# Editing a nanobody against a homeodomain protein

The surface this nanobody covers is mostly helical. It takes in the target's N-terminal tail, an early helix mixing greasy and charged side chains, and a later stretch rich in glutamine and serine. The target is the homeodomain phBC6A51-type domain-containing protein from Candidatus Melainabacteria bacterium GWF2_37_15.

Target sequence: MVKELTPKQLEVILEFIKIGKVEEACKQAGIAKSTYYEWLKIPEFQAELKQQQEQVYESTVSSMKYLLSKAVETQEQLLNSENERVRLRVSSAIINNAVKIFEMANLNKRLQGIEKHLDEMEQLKELRKKLDEKRI

Starting nanobody: QVQLQESGGGLVQPGGSLRLSCAASGSIFIIFATGWYRQVPGKERELVATILRDGRTFFADSARGRFTISRGNAKNTVYLQMNNLKPEDTAVYYCWSLLLPFFLSSTWGQGTQVTVSS

Modelled complex:
Amino acid sequence: MVKELTPKQLEVILEFIKIGKVEEACKQAGIAKSTYYEWLKIPEFQAELKQQQEQVYESTVSSMKYLLSKAVETQEQLLNSENERVRLRVSSAIINNAVKIFEMANLNKRLQGIEKHLDEMEQLKELRKKLDEKRI
Amino acid sequence: QVQLQESGGGLVQPGGSLRLSCAASGSIFIIFATGWYRQVPGKERELVATILRDGRTFFADSARGRFTISRGNAKNTVYLQMNNLKPEDTAVYYCWSLLLPFFLSSTWGQGTQVTVSS
């Protein structure tokens, strides 16, 4: 059962959710940064902060997916516009977005290669540790 | 682009009651929290009551047991029922909301005066 937070505790959580920076959220809530960090040690405070962050994140992603879907539908409709300048602008926007998608895919492949290398380095460190443990 | 409109303030005798309303309008996808602040001239705003998206409510000690906060059937309206009012409750009351129109933001109402005196 979650214990009730004080109004100041709730206030700083909501300000932090909005702003994303501890110092500014504390200033808006009228508390010291040290007070905020003391409250982070309280399980009920940390749980509420996490719950609110997750709720806002999930809702924001859903809002963006919805808006993106509507934007793509609008672009598709504008490809059939009788105005050739509208058709050109929409076609160019679609092509530019496709280029960005290809660039992001290439960056992801490079990051996966780095992560694989880091995993291999960690495996070598673990093997070295096991070899050292077998020594007297 | 989102606006909050407060109503229901006024003059009331000690021990009396008032019901404040906060109606949100504009492009709103989700409301995460709505709160009532009050401010006495020369002092900082004080959070009095909050209602979260899941329906949980929080109150300042000065309001606990005397005030209730609720959401109307139109999800964009929040009510603050203030009972057993005291002279110390005299202030300008502001509605505040944390909400998601396009990006996460907060907004304030214009304020409504509550005066408790005999």

All structures, and all verdicts on whether an edit helps, hurts or leaves binding alone, come from computation rather than measurement. Each variant is built on and compared with the reference, the best design so far. Numbering is sequential along each chain and follows no antibody scheme.

## F102Y

Problem: The binder's Phe102, in CDR3, rests on target Leu67. What does adding a hydroxyl do?

Solution: The variant is expected to be a comparable binder, so the reference stays. Tyrosine keeps the same contact, and its hydroxyl finds no partner on the target.

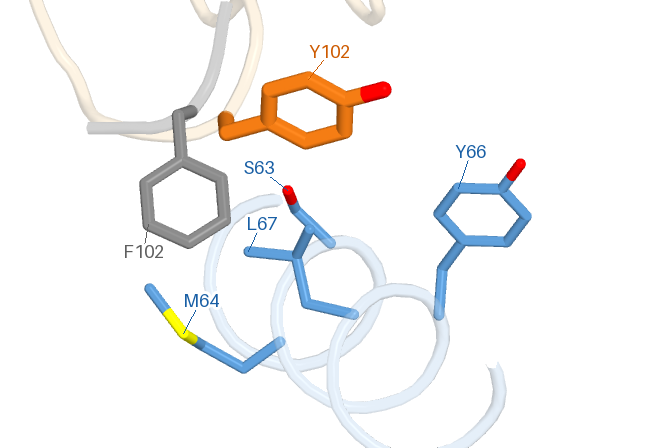
F102Y near target Ser63, Met64, Tyr66 and Leu67, with the old side chain gray, the new one orange and target residues blue. Only one of the repeated predictions is pictured each time, with dashes for its possible hydrogen bonds; the description keeps to bonds found in a majority of the models.

## F32S

Problem: In CDR1, Phe32 lies against target Gln55, Val56 and Ser59. How does a small, polar serine fare?

Solution: A weaker binder is expected, and the edit is dropped. The variant cannot be placed with confidence, though serine may simply be too short to fill the site.

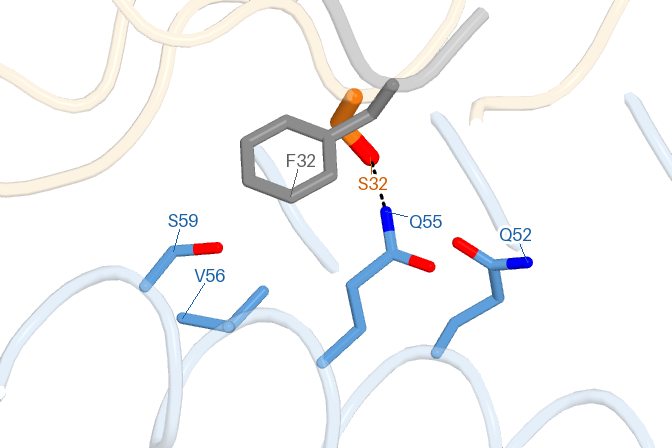
F32S with target Gln52, Gln55, Val56 and Ser59.

## F32H

Problem: What if the same Phe32, on target Gln55, Val56 and Ser59, becomes histidine?

Solution: This is expected to be a stronger binder and becomes the reference. His32 touches target Ile17, Gln55 and Val56 and hydrogen-bonds to Gln52. The binder's Arg53 and Asp54 also gain hydrogen bonds, to target Ser59 and Gln55 respectively. A polar ring probably suits this partly greasy, partly polar site.

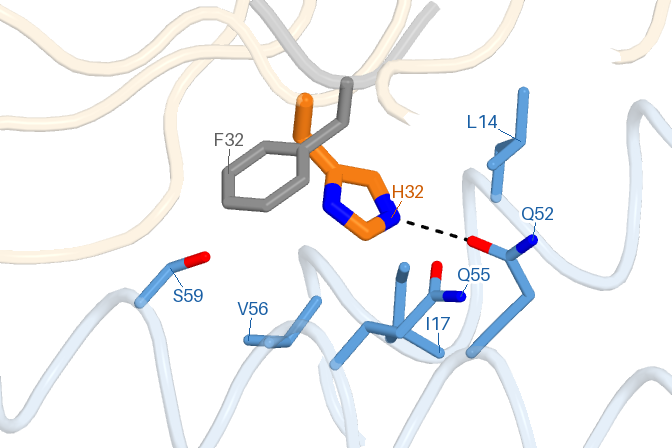
F32H among target Leu14, Ile17, Gln52, Gln55, Val56 and Ser59.

## P101N

Problem: The backbone of CDR3's Pro101 hydrogen-bonds to target Ser63. What happens with a more flexible asparagine?

Solution: Expect an equivalent binder; proline stays. Asn101 only grazes target Ser63, and the binder's His32 loses some packing, so those contacts seem dispensable.

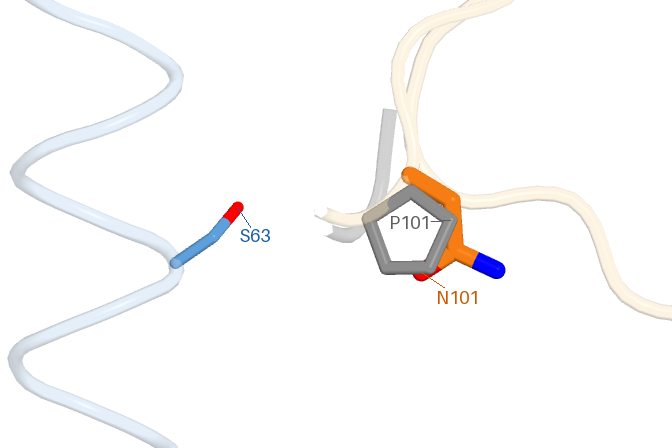
P101N beside target Ser63.

## L52F

Problem: Leu52 in CDR2 only brushes target Glu48 and Gln52 in the reference. How does a larger, aromatic side chain fit?

Solution: The result is expected to be a stronger binder, and Phe52 is carried forward. It reaches target Val2, Leu10, Leu14 and Gln52, probably filling a largely hydrophobic space that leucine left open. The binder's Phe58 gains packing and its Glu44 pairs with target Lys8, although its His32 and Thr50 give up some contacts.

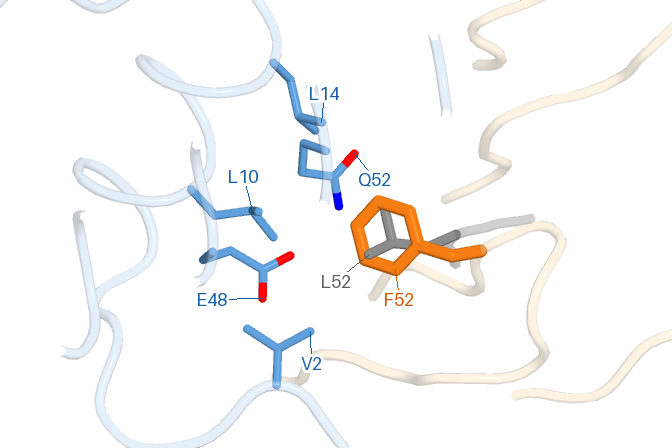
L52F with target Val2, Leu10, Leu14, Glu48 and Gln52.

## T57R

Problem: CDR2's Thr57 shares a backbone-to-backbone hydrogen bond with target Val2. Does arginine change anything?

Solution: A similar binder is expected, and threonine remains. The bond survives, presumably because it needs no particular side chain, and the binder's Phe59 now touches target Met1.

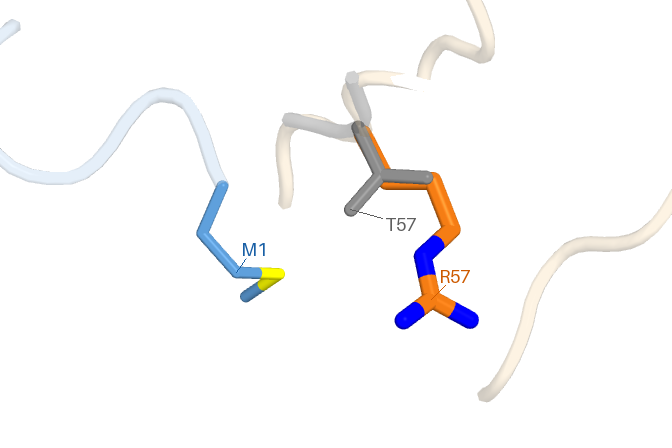
T57R near target Met1.

## F29W

Problem: Phe29 in CDR1 covers target Ser62, Ser63 and Tyr66. What does tryptophan's double ring do?

Solution: The variant is expected to be a weaker binder and is set aside. Trp29 trades target Ser62 for Leu67, while the binder's Ile30, Pro101 and Leu104 each lose a contact. The extra bulk may nudge both loops out of position.

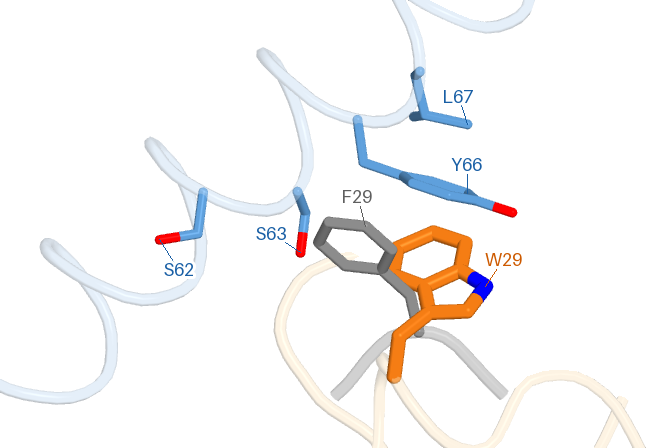
F29W against target Ser62, Ser63, Tyr66 and Leu67.

## R56T

Problem: Arg56 in CDR2 forms a salt bridge with target Glu48. How does a short, neutral threonine compare?

Solution: A far weaker binder is expected, so arginine stays. Thr56 instead meets target Met1 and Lys3, and the binder's distant Phe29 loses its hold. The salt bridge may anchor the whole pose in a way that new contacts with the tail cannot.

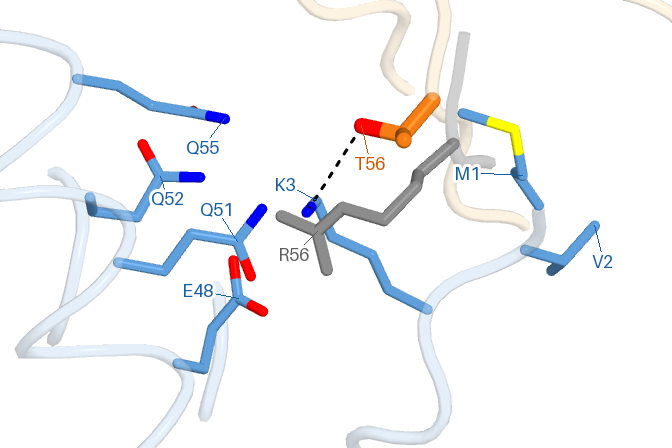
R56T with target Met1, Val2, Lys3, Glu48, Gln51, Gln52 and Gln55.

## I30V and L100P

Problem: Ile30 in CDR1 and Leu100 in CDR3 both touch target Ser59. What follows when they become valine and proline?

Solution: The pair is expected to give a weaker binder, and neither is kept. Both still touch target Ser59, with Val30 adding Ser62 and Pro100 adding Thr60, but the binder's Pro101 and Phe102 lose their contacts. Consecutive prolines might distort CDR3, though the two edits cannot be separated.

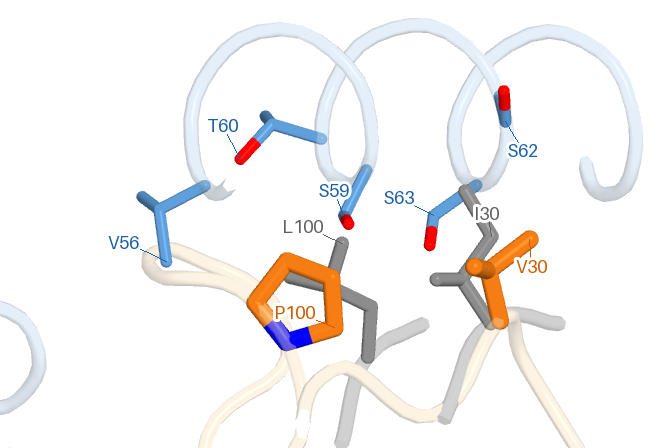
I30V and L100P near target Val56, Ser59, Thr60, Ser62 and Ser63, with the old binder laid onto the new pose.

## R56K and P101E

Problem: The binder's Arg56 pairs with target Glu48, and its Pro101 backbone bonds to target Ser63. How do lysine and glutamate do in their places?

Solution: This variant is expected to be a weaker binder and is discarded. Lys56 keeps the salt bridge and adds a hydrogen bond to target Gln51. Glu101 makes no lasting contact, and the binder's Phe29 slips off target Ser62 and Ser63. Either edit could be responsible.

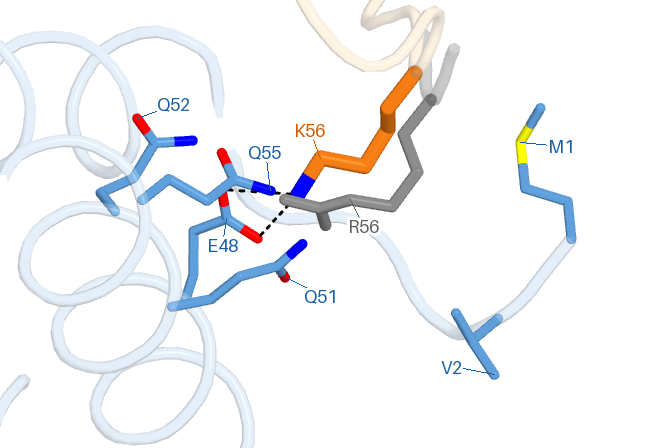
R56K with target Met1, Val2, Glu48, Gln51, Gln52 and Gln55.

## H32F

Problem: The binder's His32 hydrogen-bonds to target Gln52 and touches Val56. With Phe52 now in the binder, what does restoring phenylalanine here do?

Solution: Expect a weaker binder; histidine stays. Phe32 touches more of the target, namely Ile17, Gln52, Gln55 and Val56. Yet the hydrogen bond to Gln52 is gone, as is the one from binder Asp54 to target Gln55. Polar pairing seems to matter more here than extra packing.

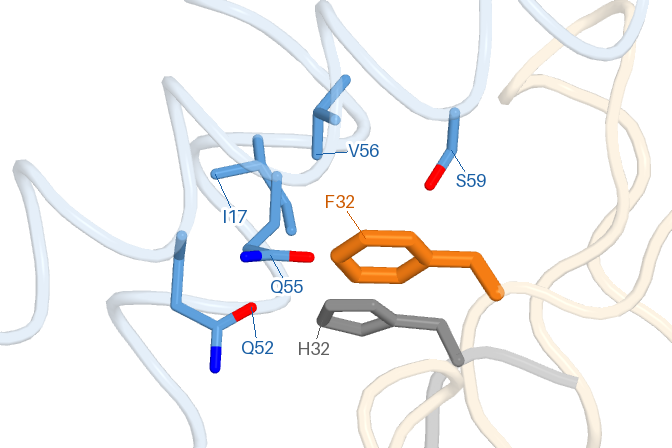
H32F among target Ile17, Gln52, Gln55, Val56 and Ser59.

## F29V

Problem: What if the binder's Phe29, on target Ser62, Ser63 and Tyr66, shrinks to valine?

Solution: The variant is expected to be a comparable binder, leaving the reference unchanged. Val29 still reaches target Ser63 and Tyr66, suggesting that a ring is optional.

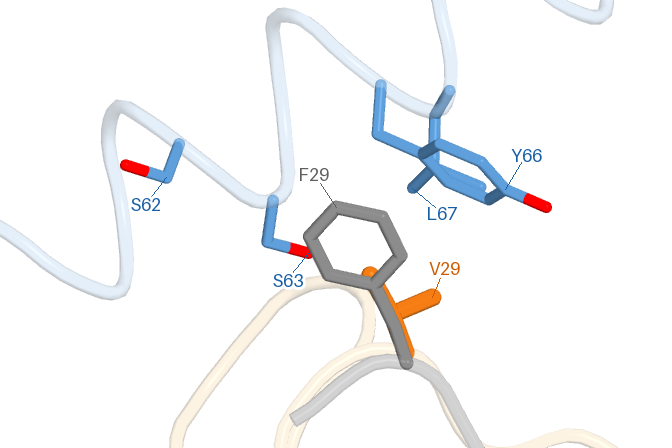
F29V near target Ser62, Ser63, Tyr66 and Leu67.

## F102I and S105R

Problem: In CDR3, Phe102 leans on target Leu67 and Ser105 grazes target Lys18. What do isoleucine and arginine bring?

Solution: An equivalent binder is expected, and neither edit is adopted. Ile102 keeps the greasy contact. Arg105 hardly meets target Lys18, which may be why the like charges carry no evident cost.

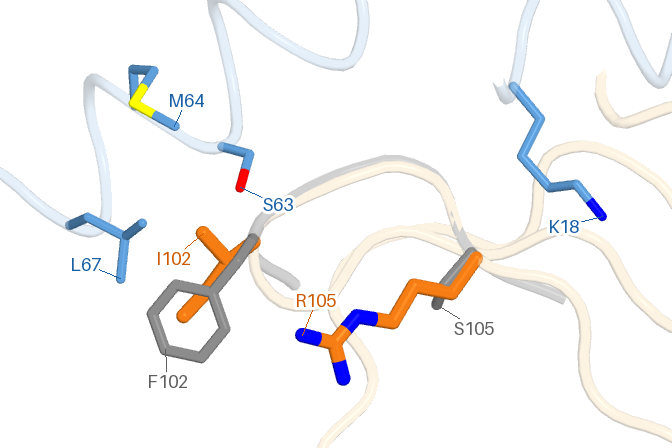
F102I and S105R with target Lys18, Ser63, Met64 and Leu67.

## F29Y

Problem: The binder's Phe29 sits on target Ser62, Ser63 and Tyr66. Does a hydroxyl on its ring matter?

Solution: This is expected to be a similar binder, so phenylalanine remains. Tyr29 keeps the packing and hydrogen-bonds to target Ser62, a bond that may merely replace one with water.

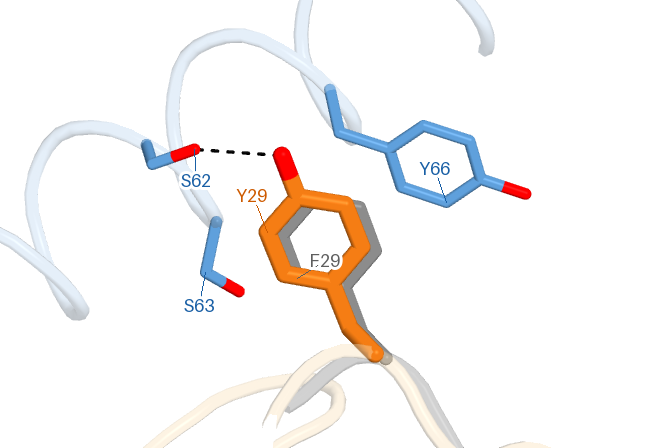
F29Y beside target Ser62, Ser63 and Tyr66.

## F58G

Problem: CDR2's Phe58 nestles against target Val2, Thr6, Pro7 and Leu10. What happens with glycine, which has no side chain?

Solution: A far weaker binder is expected, and Phe58 stays. No reliable pose emerges. Removing the ring probably empties a hydrophobic anchor site, and glycine may also loosen the binder's backbone.

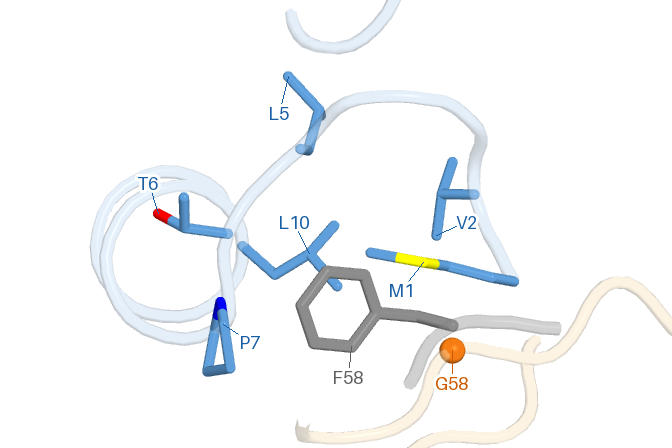
F58G with target Met1, Val2, Leu5, Thr6, Pro7 and Leu10.

## L100F and F102G

Problem: In CDR3, Leu100 touches target Ser59 and Phe102 touches target Leu67. What if they become phenylalanine and glycine?

Solution: Together they are expected to make a stronger binder, which becomes the reference. Phe100 spreads across target Ser59, Thr60 and Ser63, and Gly102 takes over the backbone hydrogen bond to Ser63 from the binder's Pro101. The binder's Phe103 now reaches target Thr60 and Met64. Glycine may let the loop settle both rings onto the helix, but neither edit is tested alone.

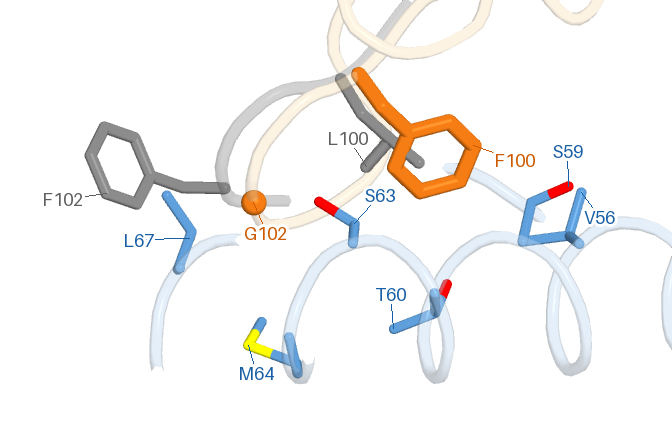
L100F and F102G along target Val56, Ser59, Thr60, Ser63, Met64 and Leu67.

## The resulting design

The best design carries F32H, L52F, L100F and F102G. It is expected to be a far stronger binder than the starting nanobody, and its modelled interface is moderately confident.

Final sequence: QVQLQESGGGLVQPGGSLRLSCAASGSIFIIHATGWYRQVPGKERELVATIFRDGRTFFADSARGRFTISRGNAKNTVYLQMNNLKPEDTAVYYCWSLLFPGFLSSTWGQGTQVTVSS

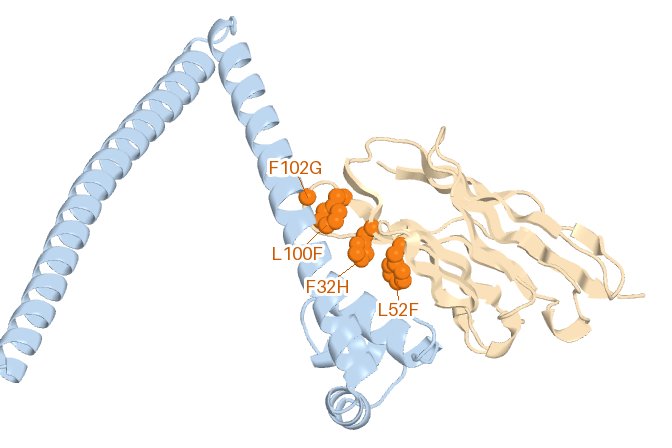
The final complex, with the target pale blue, the binder pale orange and side chains that differ from the start as orange spheres.

## What this target wants

The predictions favor aromatic rings at binder positions 52 and 58, covering the hydrophobic patch around target Val2 and Leu10. Among the target's glutamines they favor histidine at binder position 32, bonded to Gln52, and arginine at 56, paired with target Glu48. In CDR3 they favor Phe100 and Gly102 together, with the binder's Phe103 joining them along the helix from target Ser59 to Met64.

Binder position 29 accepts valine, phenylalanine or tyrosine, and position 57 appears to work through its backbone. The predictions argue against tryptophan at 29, serine or phenylalanine at 32, threonine at 56 and glycine at 58, as well as the pairs I30V with L100P and R56K with P101E.